Engineer: The target is the bacterial CRISPR-associated endoribonuclease Cas2: MAIFYEVLVSYDIEDNKNRKKLFEELKDMGLNSIQKSVFWGELKVAEVNILPHLFEKYCKERDKAFFVKANLSKDILKNSFGYDKEDFERKDFLYV

The starting nanobody, numbered sequentially, is: EVQLVESGGGLVQPGGSLTLSCAASGFTFSDYAMAWYRQAPGKKRELVAGIFGDRYKLYMDSVKGRFTISRDNAKNSVYLQMNSLRAEDTAVYYCAREDMDPETFVFSHHWGQGTLVTVSS

Analyst: Every structure and outcome here is computed rather than measured, with each effect judged by comparing predicted interfaces.

Engineer: The first step swaps the binder's glutamate 98 to asparagine and aspartate 99 to tyrosine, in CDR3. Glu98 hydrogen-bonds to the target's Asn49 and His53 and rests against Asn49, which Asp99 only grazes.

Analyst: Computed binding goes down, so the starting design stays. Asn98 keeps the hydrogen bonds but loses the packing, perhaps because it is shorter, though Tyr99, still only grazing Asn49, may share the blame.

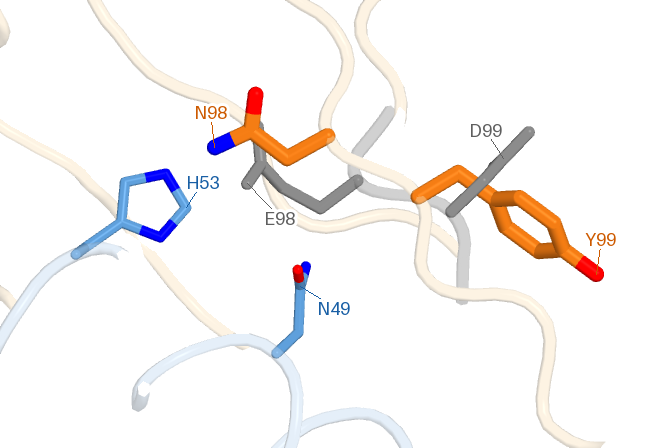
Glutamate 98 to asparagine and aspartate 99 to tyrosine, with old side chains gray, new ones orange, and target Asn49 and His53 blue. These views use one predicted model apiece and draw its polar contacts as dashes; the description keeps to bonds found in a majority of the models.

Engineer: What about phenylalanine 52 to leucine and tyrosine 56 to histidine, in CDR2? Phe52 lies against the target's helical Asn49, Ile50 and His53. Tyr56 hydrogen-bonds to target Glu25 and touches Met29 and Ile50.

Analyst: The pair is predicted to be very harmful. No reliable binding arrangement emerges, possibly because smaller side chains cover the helices poorly.

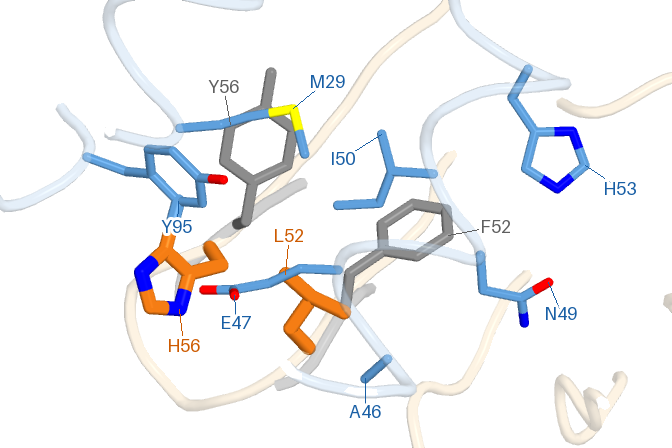
Phenylalanine 52 to leucine and tyrosine 56 to histidine, near target Met29, Asn49, Ile50 and His53.

Engineer: And phenylalanine 52 to methionine, with aspartate 31 to alanine? Asp31, in CDR1, brushes target Val45 and Ala46.

Analyst: Computed binding drops sharply, and the binder's placement is uncertain. Since Asp31 is peripheral, losing the flat Phe52 ring is the likelier cause.

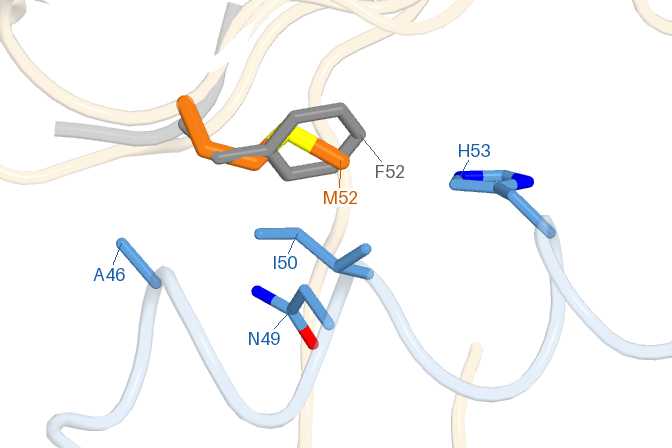
Phenylalanine 52 to methionine, beside target Ala46, Asn49, Ile50 and His53.

Engineer: Suppose phenylalanine 52 to methionine comes with glutamate 98 to glycine, at the position bonded to target Asn49 and His53?

Analyst: Again computed binding falls steeply, with no dependable pose. Every variant lacking Phe52 so far fares badly, which suggests the ring matters, although it never changes alone.

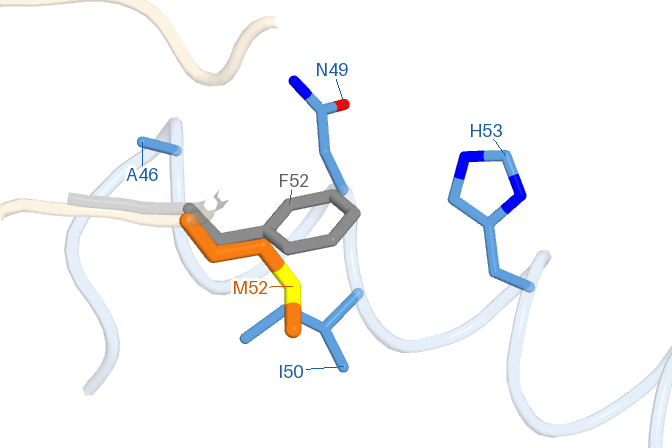
Phenylalanine 52 to methionine, overlaid on the earlier design's pose, with target Asn49, Ile50 and His53.

Engineer: Next come alanine 33 to serine in CDR1 and phenylalanine 107 to isoleucine in CDR3. Ala33 touches target Ala46, while Phe107 covers target Asn49, Pro52 and Phe67.

Analyst: This is predicted to be helpful and becomes the best design so far. Ser33 hydrogen-bonds to the Ala46 backbone, and Ile107 keeps Asn49 and Pro52. The binder's Tyr56 shifts from target Glu25 and Ile50 to Glu47 and the Met29 backbone. Serine's added bond may explain the gain, but neither swap is isolated.

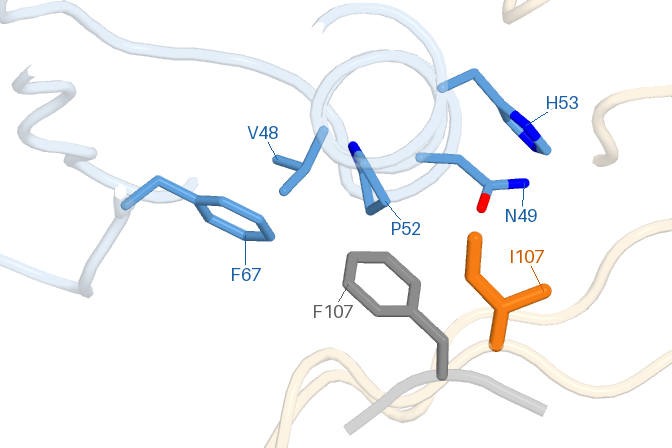
Phenylalanine 107 to isoleucine, near target Asn49, Pro52 and Phe67.

Engineer: From there, what of serine 33 to alanine and phenylalanine 105 to leucine? Ser33 has that backbone bond, and Phe105 in CDR3 contacts target Val7, Val48, Phe67 and Lys69.

Analyst: Computed binding goes down. Ala33 cannot make the bond, and Leu105 gives up Val7 and Val48 while reaching target Tyr5. Either loss could be responsible.

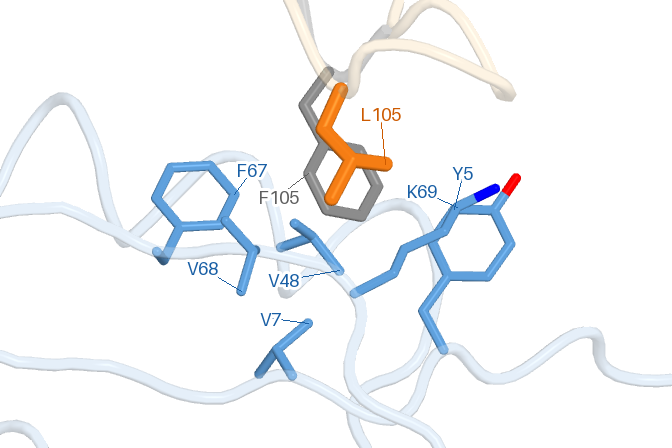
Phenylalanine 105 to leucine, among target Tyr5, Val7, Val48, Phe67 and Lys69.

Engineer: How about tyrosine 56 to aspartate and glutamate 98 to arginine? Tyr56 sits against target Met29 and Glu47, and Glu98 bonds to target Asn49 and His53.

Analyst: Those are predicted to be severely harmful, leaving no trustworthy pose. Aspartate may be repelled by Glu47, and arginine's side chain cannot accept a hydrogen bond as glutamate's can.

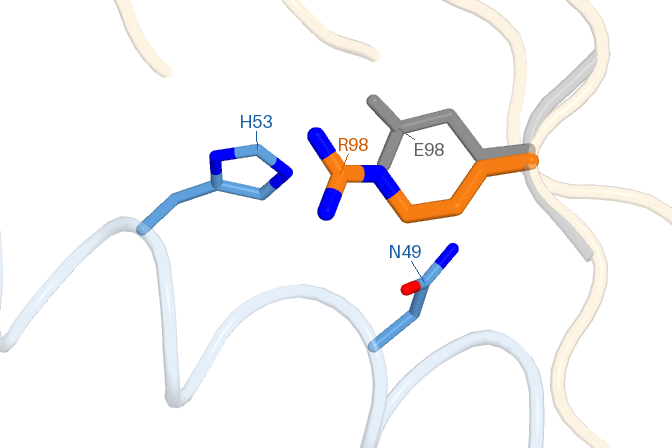
Glutamate 98 to arginine, superimposed on the earlier design's pose, with target Asn49 and His53.

Engineer: Now take arginine 55 to lysine with phenylalanine 105 to leucine. Arg55 in CDR2 has no lasting target contact, and Phe105 lies mostly on the target's strands.

Analyst: Computed binding goes up, and both swaps carry forward. Leu105 touches target Phe67, Val68 and Lys69, while Lys55 stays free, so the contacts don't explain the gain. Leucine's acceptance here hints that its earlier setback came from losing Ser33.

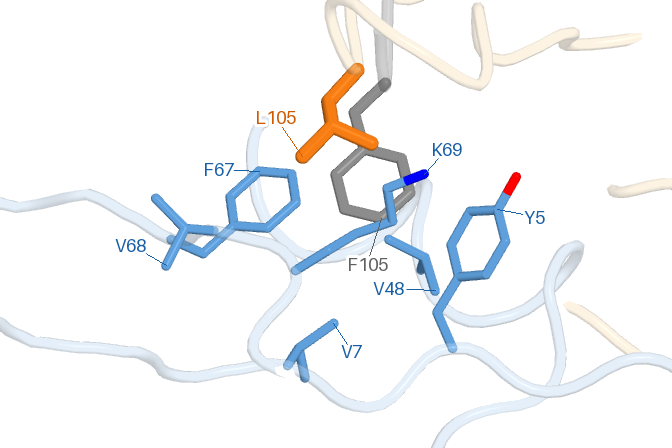
Phenylalanine 105 to leucine, beside target Phe67, Val68 and Lys69.

Engineer: What happens with the binder's glycine 53 to histidine and isoleucine 107 to tryptophan? Gly53 in CDR2 skims target Ala46 and Glu47, and Ile107 rests on target Asn49 and Pro52.

Analyst: Computed binding plunges, and the binder cannot be placed reliably. Both swaps add bulk, so crowding against the helix is plausible.

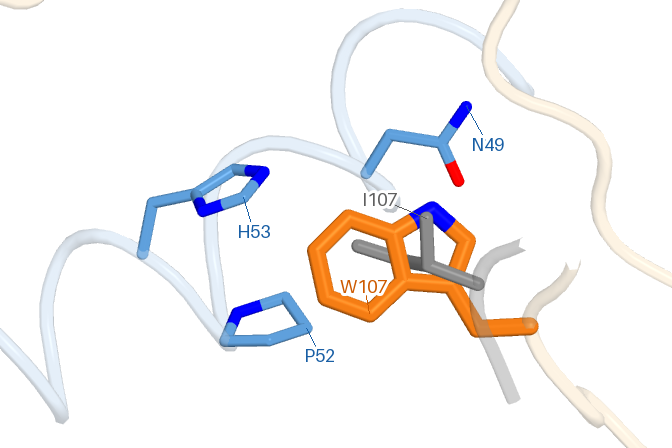
Isoleucine 107 to tryptophan, near target Asn49, Pro52 and His53.

Engineer: And serine 33 to leucine with aspartate 54 to tryptophan? Ser33 bonds to target Ala46, while Asp54 in CDR2 has no regular partner.

Analyst: That step is predicted to be very harmful. Leu33 trades the bond for contact with target Asn49, and Trp54 finds no steady partner. The binder's Phe52 leaves its usual site for target Ala46 and Glu47, perhaps pushed aside by leucine.

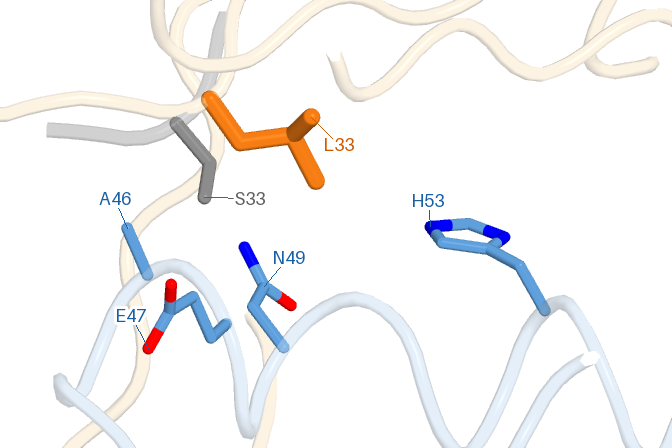
Serine 33 to leucine, with target Ala46, Glu47, Asn49 and His53.

Engineer: In CDR3, what about methionine 100 to isoleucine and leucine 105 to phenylalanine? Met100 touches target Val48 and Asn49, and Leu105 meets target Phe67, Val68 and Lys69.

Analyst: Computed binding goes far down. Ile100 loses Asn49, and Phe105 exchanges Val68 for target Tyr5. Earlier leading designs carry Phe105, so the shorter, branched isoleucine is the stronger suspect.

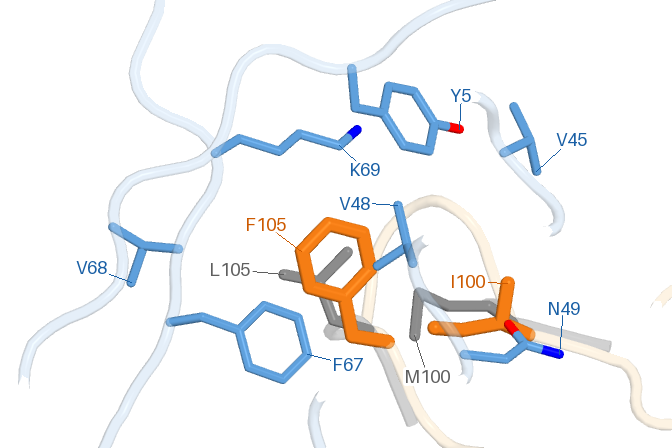
Methionine 100 to isoleucine and leucine 105 to phenylalanine, near target Tyr5, Val48, Asn49 and Phe67.

Engineer: Consider tyrosine 32 to phenylalanine and isoleucine 107 to glycine. Tyr32 in CDR1 just reaches target Ala46, and Ile107 covers target Asn49 and Pro52.

Analyst: Together they are predicted to be harmful. Phe32 changes little, but Gly107 loses contact, and the binder's Glu98 loses its backbone bond to Asn49. The missing side chain and a looser loop may outweigh a new salt bridge from binder Asp54 to target Lys44.

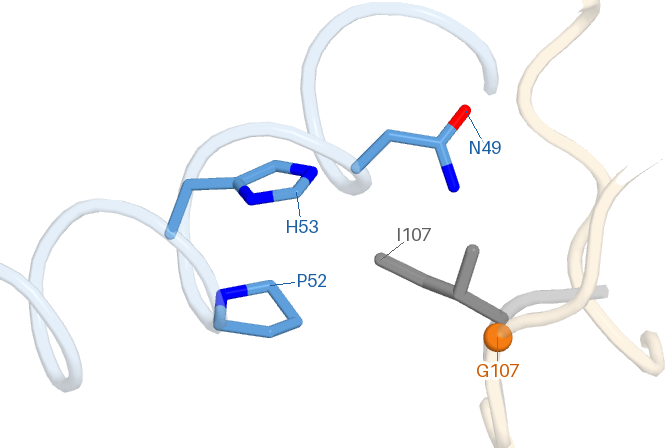
Isoleucine 107 to glycine, beside target Asn49, Pro52 and His53.

Engineer: What of the binder's serine 33 to phenylalanine and glycine 53 to alanine? Ser33 bonds to target Ala46, and Gly53 lightly meets Ala46 and Glu47.

Analyst: Computed binding falls a long way. Ala53 makes no lasting contact, while Phe33 loses the bond and occupies target Asn49, Ile50 and His53. The binder's Phe52 shifts again, suggesting that large residues at 33 compete for its site.

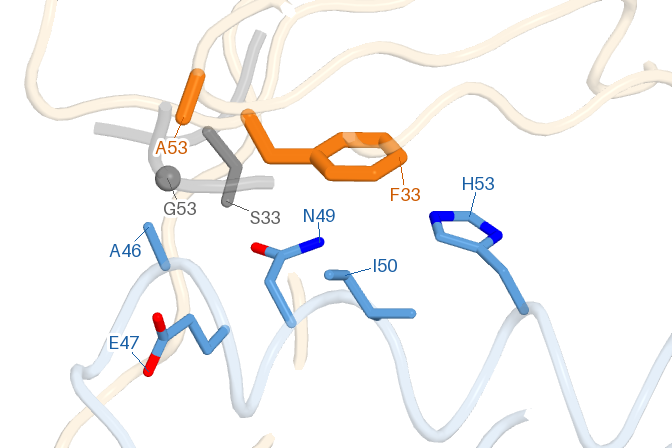
Serine 33 to phenylalanine and glycine 53 to alanine, with target Ala46, Asn49, Ile50 and His53.

Engineer: And serine 33 to proline with glutamate 98 to alanine? Between them, the old residues hydrogen-bond to target Ala46, Asn49 and His53.

Analyst: The combination is predicted to be highly harmful, with no settled pose. Neither new side chain can hydrogen-bond, and proline may also distort CDR1.

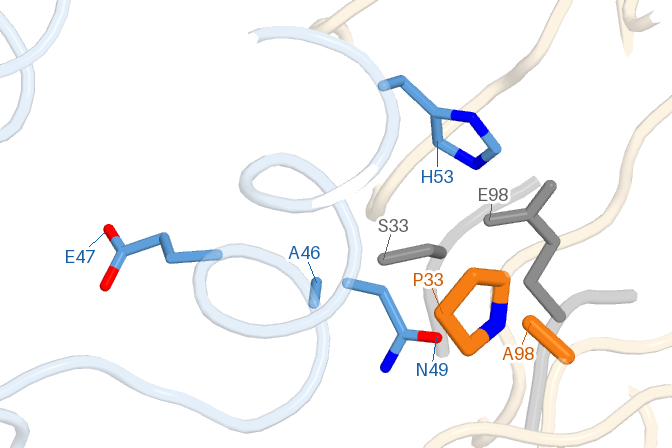
Serine 33 to proline and glutamate 98 to alanine, near target Ala46, Asn49 and His53.

Engineer: How do serine 33 to arginine and leucine 105 to alanine fare? Ser33 holds target Ala46, and Leu105 lies along the target's Phe67 strand.

Analyst: Computed binding goes down heavily, and the new contacts are too uncertain to read. Arginine is probably too large for its space, and alanine may be too small to cover the strand.

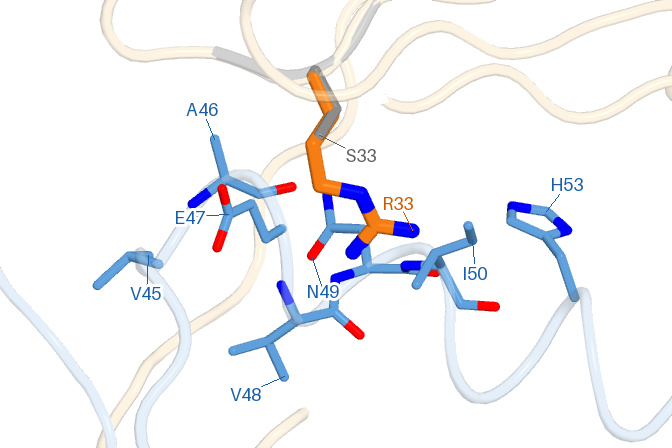
Serine 33 to arginine, placed on the earlier design's pose, with target Ala46, Glu47, Asn49 and Ile50.

Engineer: Then tyrosine 56 to phenylalanine and leucine 105 to tryptophan? Tyr56 touches target Met29 and Glu47 and bonds to the Met29 backbone. Leu105 contacts target Phe67, Val68 and Lys69.

Analyst: Computed binding goes up, making this the best design so far. Phe56 keeps the packing without the bond, and Trp105 adds target Val7 and Val48 to leucine's contacts. Its broad ring plausibly fills that hydrophobic patch better, though Phe56 may contribute.

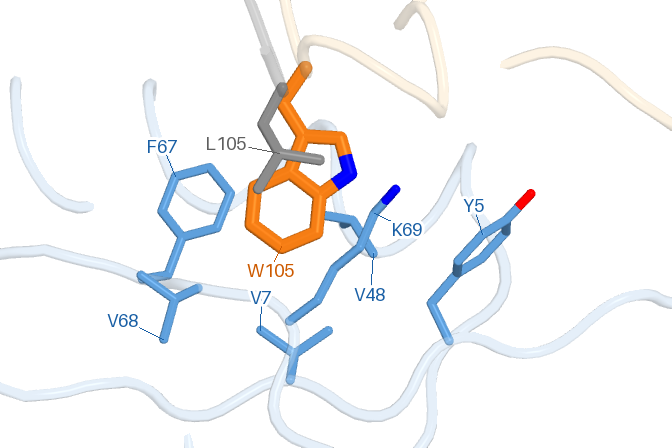
Leucine 105 to tryptophan, among target Val7, Val48, Phe67, Val68 and Lys69.

Engineer: What about phenylalanine 52 to tryptophan and phenylalanine 56 to tyrosine? Phe52 rests on target Asn49, Ile50 and His53, and Phe56 on target Met29 and Glu47.

Analyst: This is predicted to be very harmful. Trp52 keeps the same partners and Tyr56 turns to target Glu25 and Ile50, but the binder's Ser33 loses its bond and its Leu58 leaves Ile50. Tyr56 is tolerated in earlier designs, so tryptophan's bulk is the likelier problem.

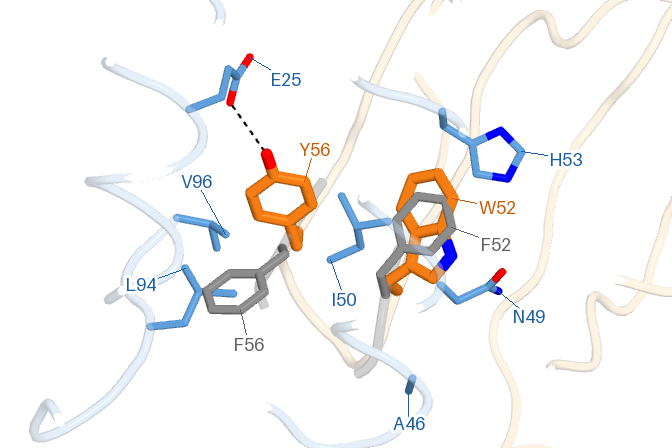
Phenylalanine 52 to tryptophan and phenylalanine 56 to tyrosine, near target Glu25, Asn49, Ile50 and His53.

Engineer: Which design is best overall?

Analyst: The one carrying Ser33, Lys55, Phe56, Trp105 and Ile107. Its computed binding is far above the start's, with moderate confidence in the predicted interface. Its sequence is: EVQLVESGGGLVQPGGSLTLSCAASGFTFSDYSMAWYRQAPGKKRELVAGIFGDKFKLYMDSVKGRFTISRDNAKNSVYLQMNSLRAEDTAVYYCAREDMDPETWVISHHWGQGTLVTVSS

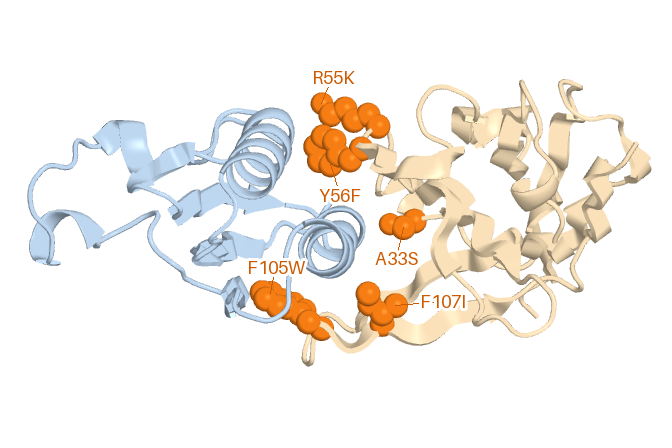
The final complex, with the target pale blue, the binder pale orange and side chains that differ from the start as orange spheres.

Engineer: So what does this target want from a binder?

Analyst: Along the target helix from Val45 to Lys57, the predictions favor a small hydrogen-bonding serine at binder position 33, phenylalanine at 52, glutamate at 98 bonded to target His53, flexible methionine at 100 and a medium hydrophobic residue at 107. They also favor an aromatic ring at 56 against target Met29, and tryptophan at 105 across the strands. The binder's Leu47, Leu58, Tyr59, Asp61 and Pro102 also make contacts, including Asp61's salt bridge to target Lys57, but are never varied.

The predictions disfavor bulk at 33 or 53, replacing Phe52 or Glu98, isoleucine at 100, and glycine or tryptophan at 107. Because the swaps come in pairs, each single-position preference remains an inference.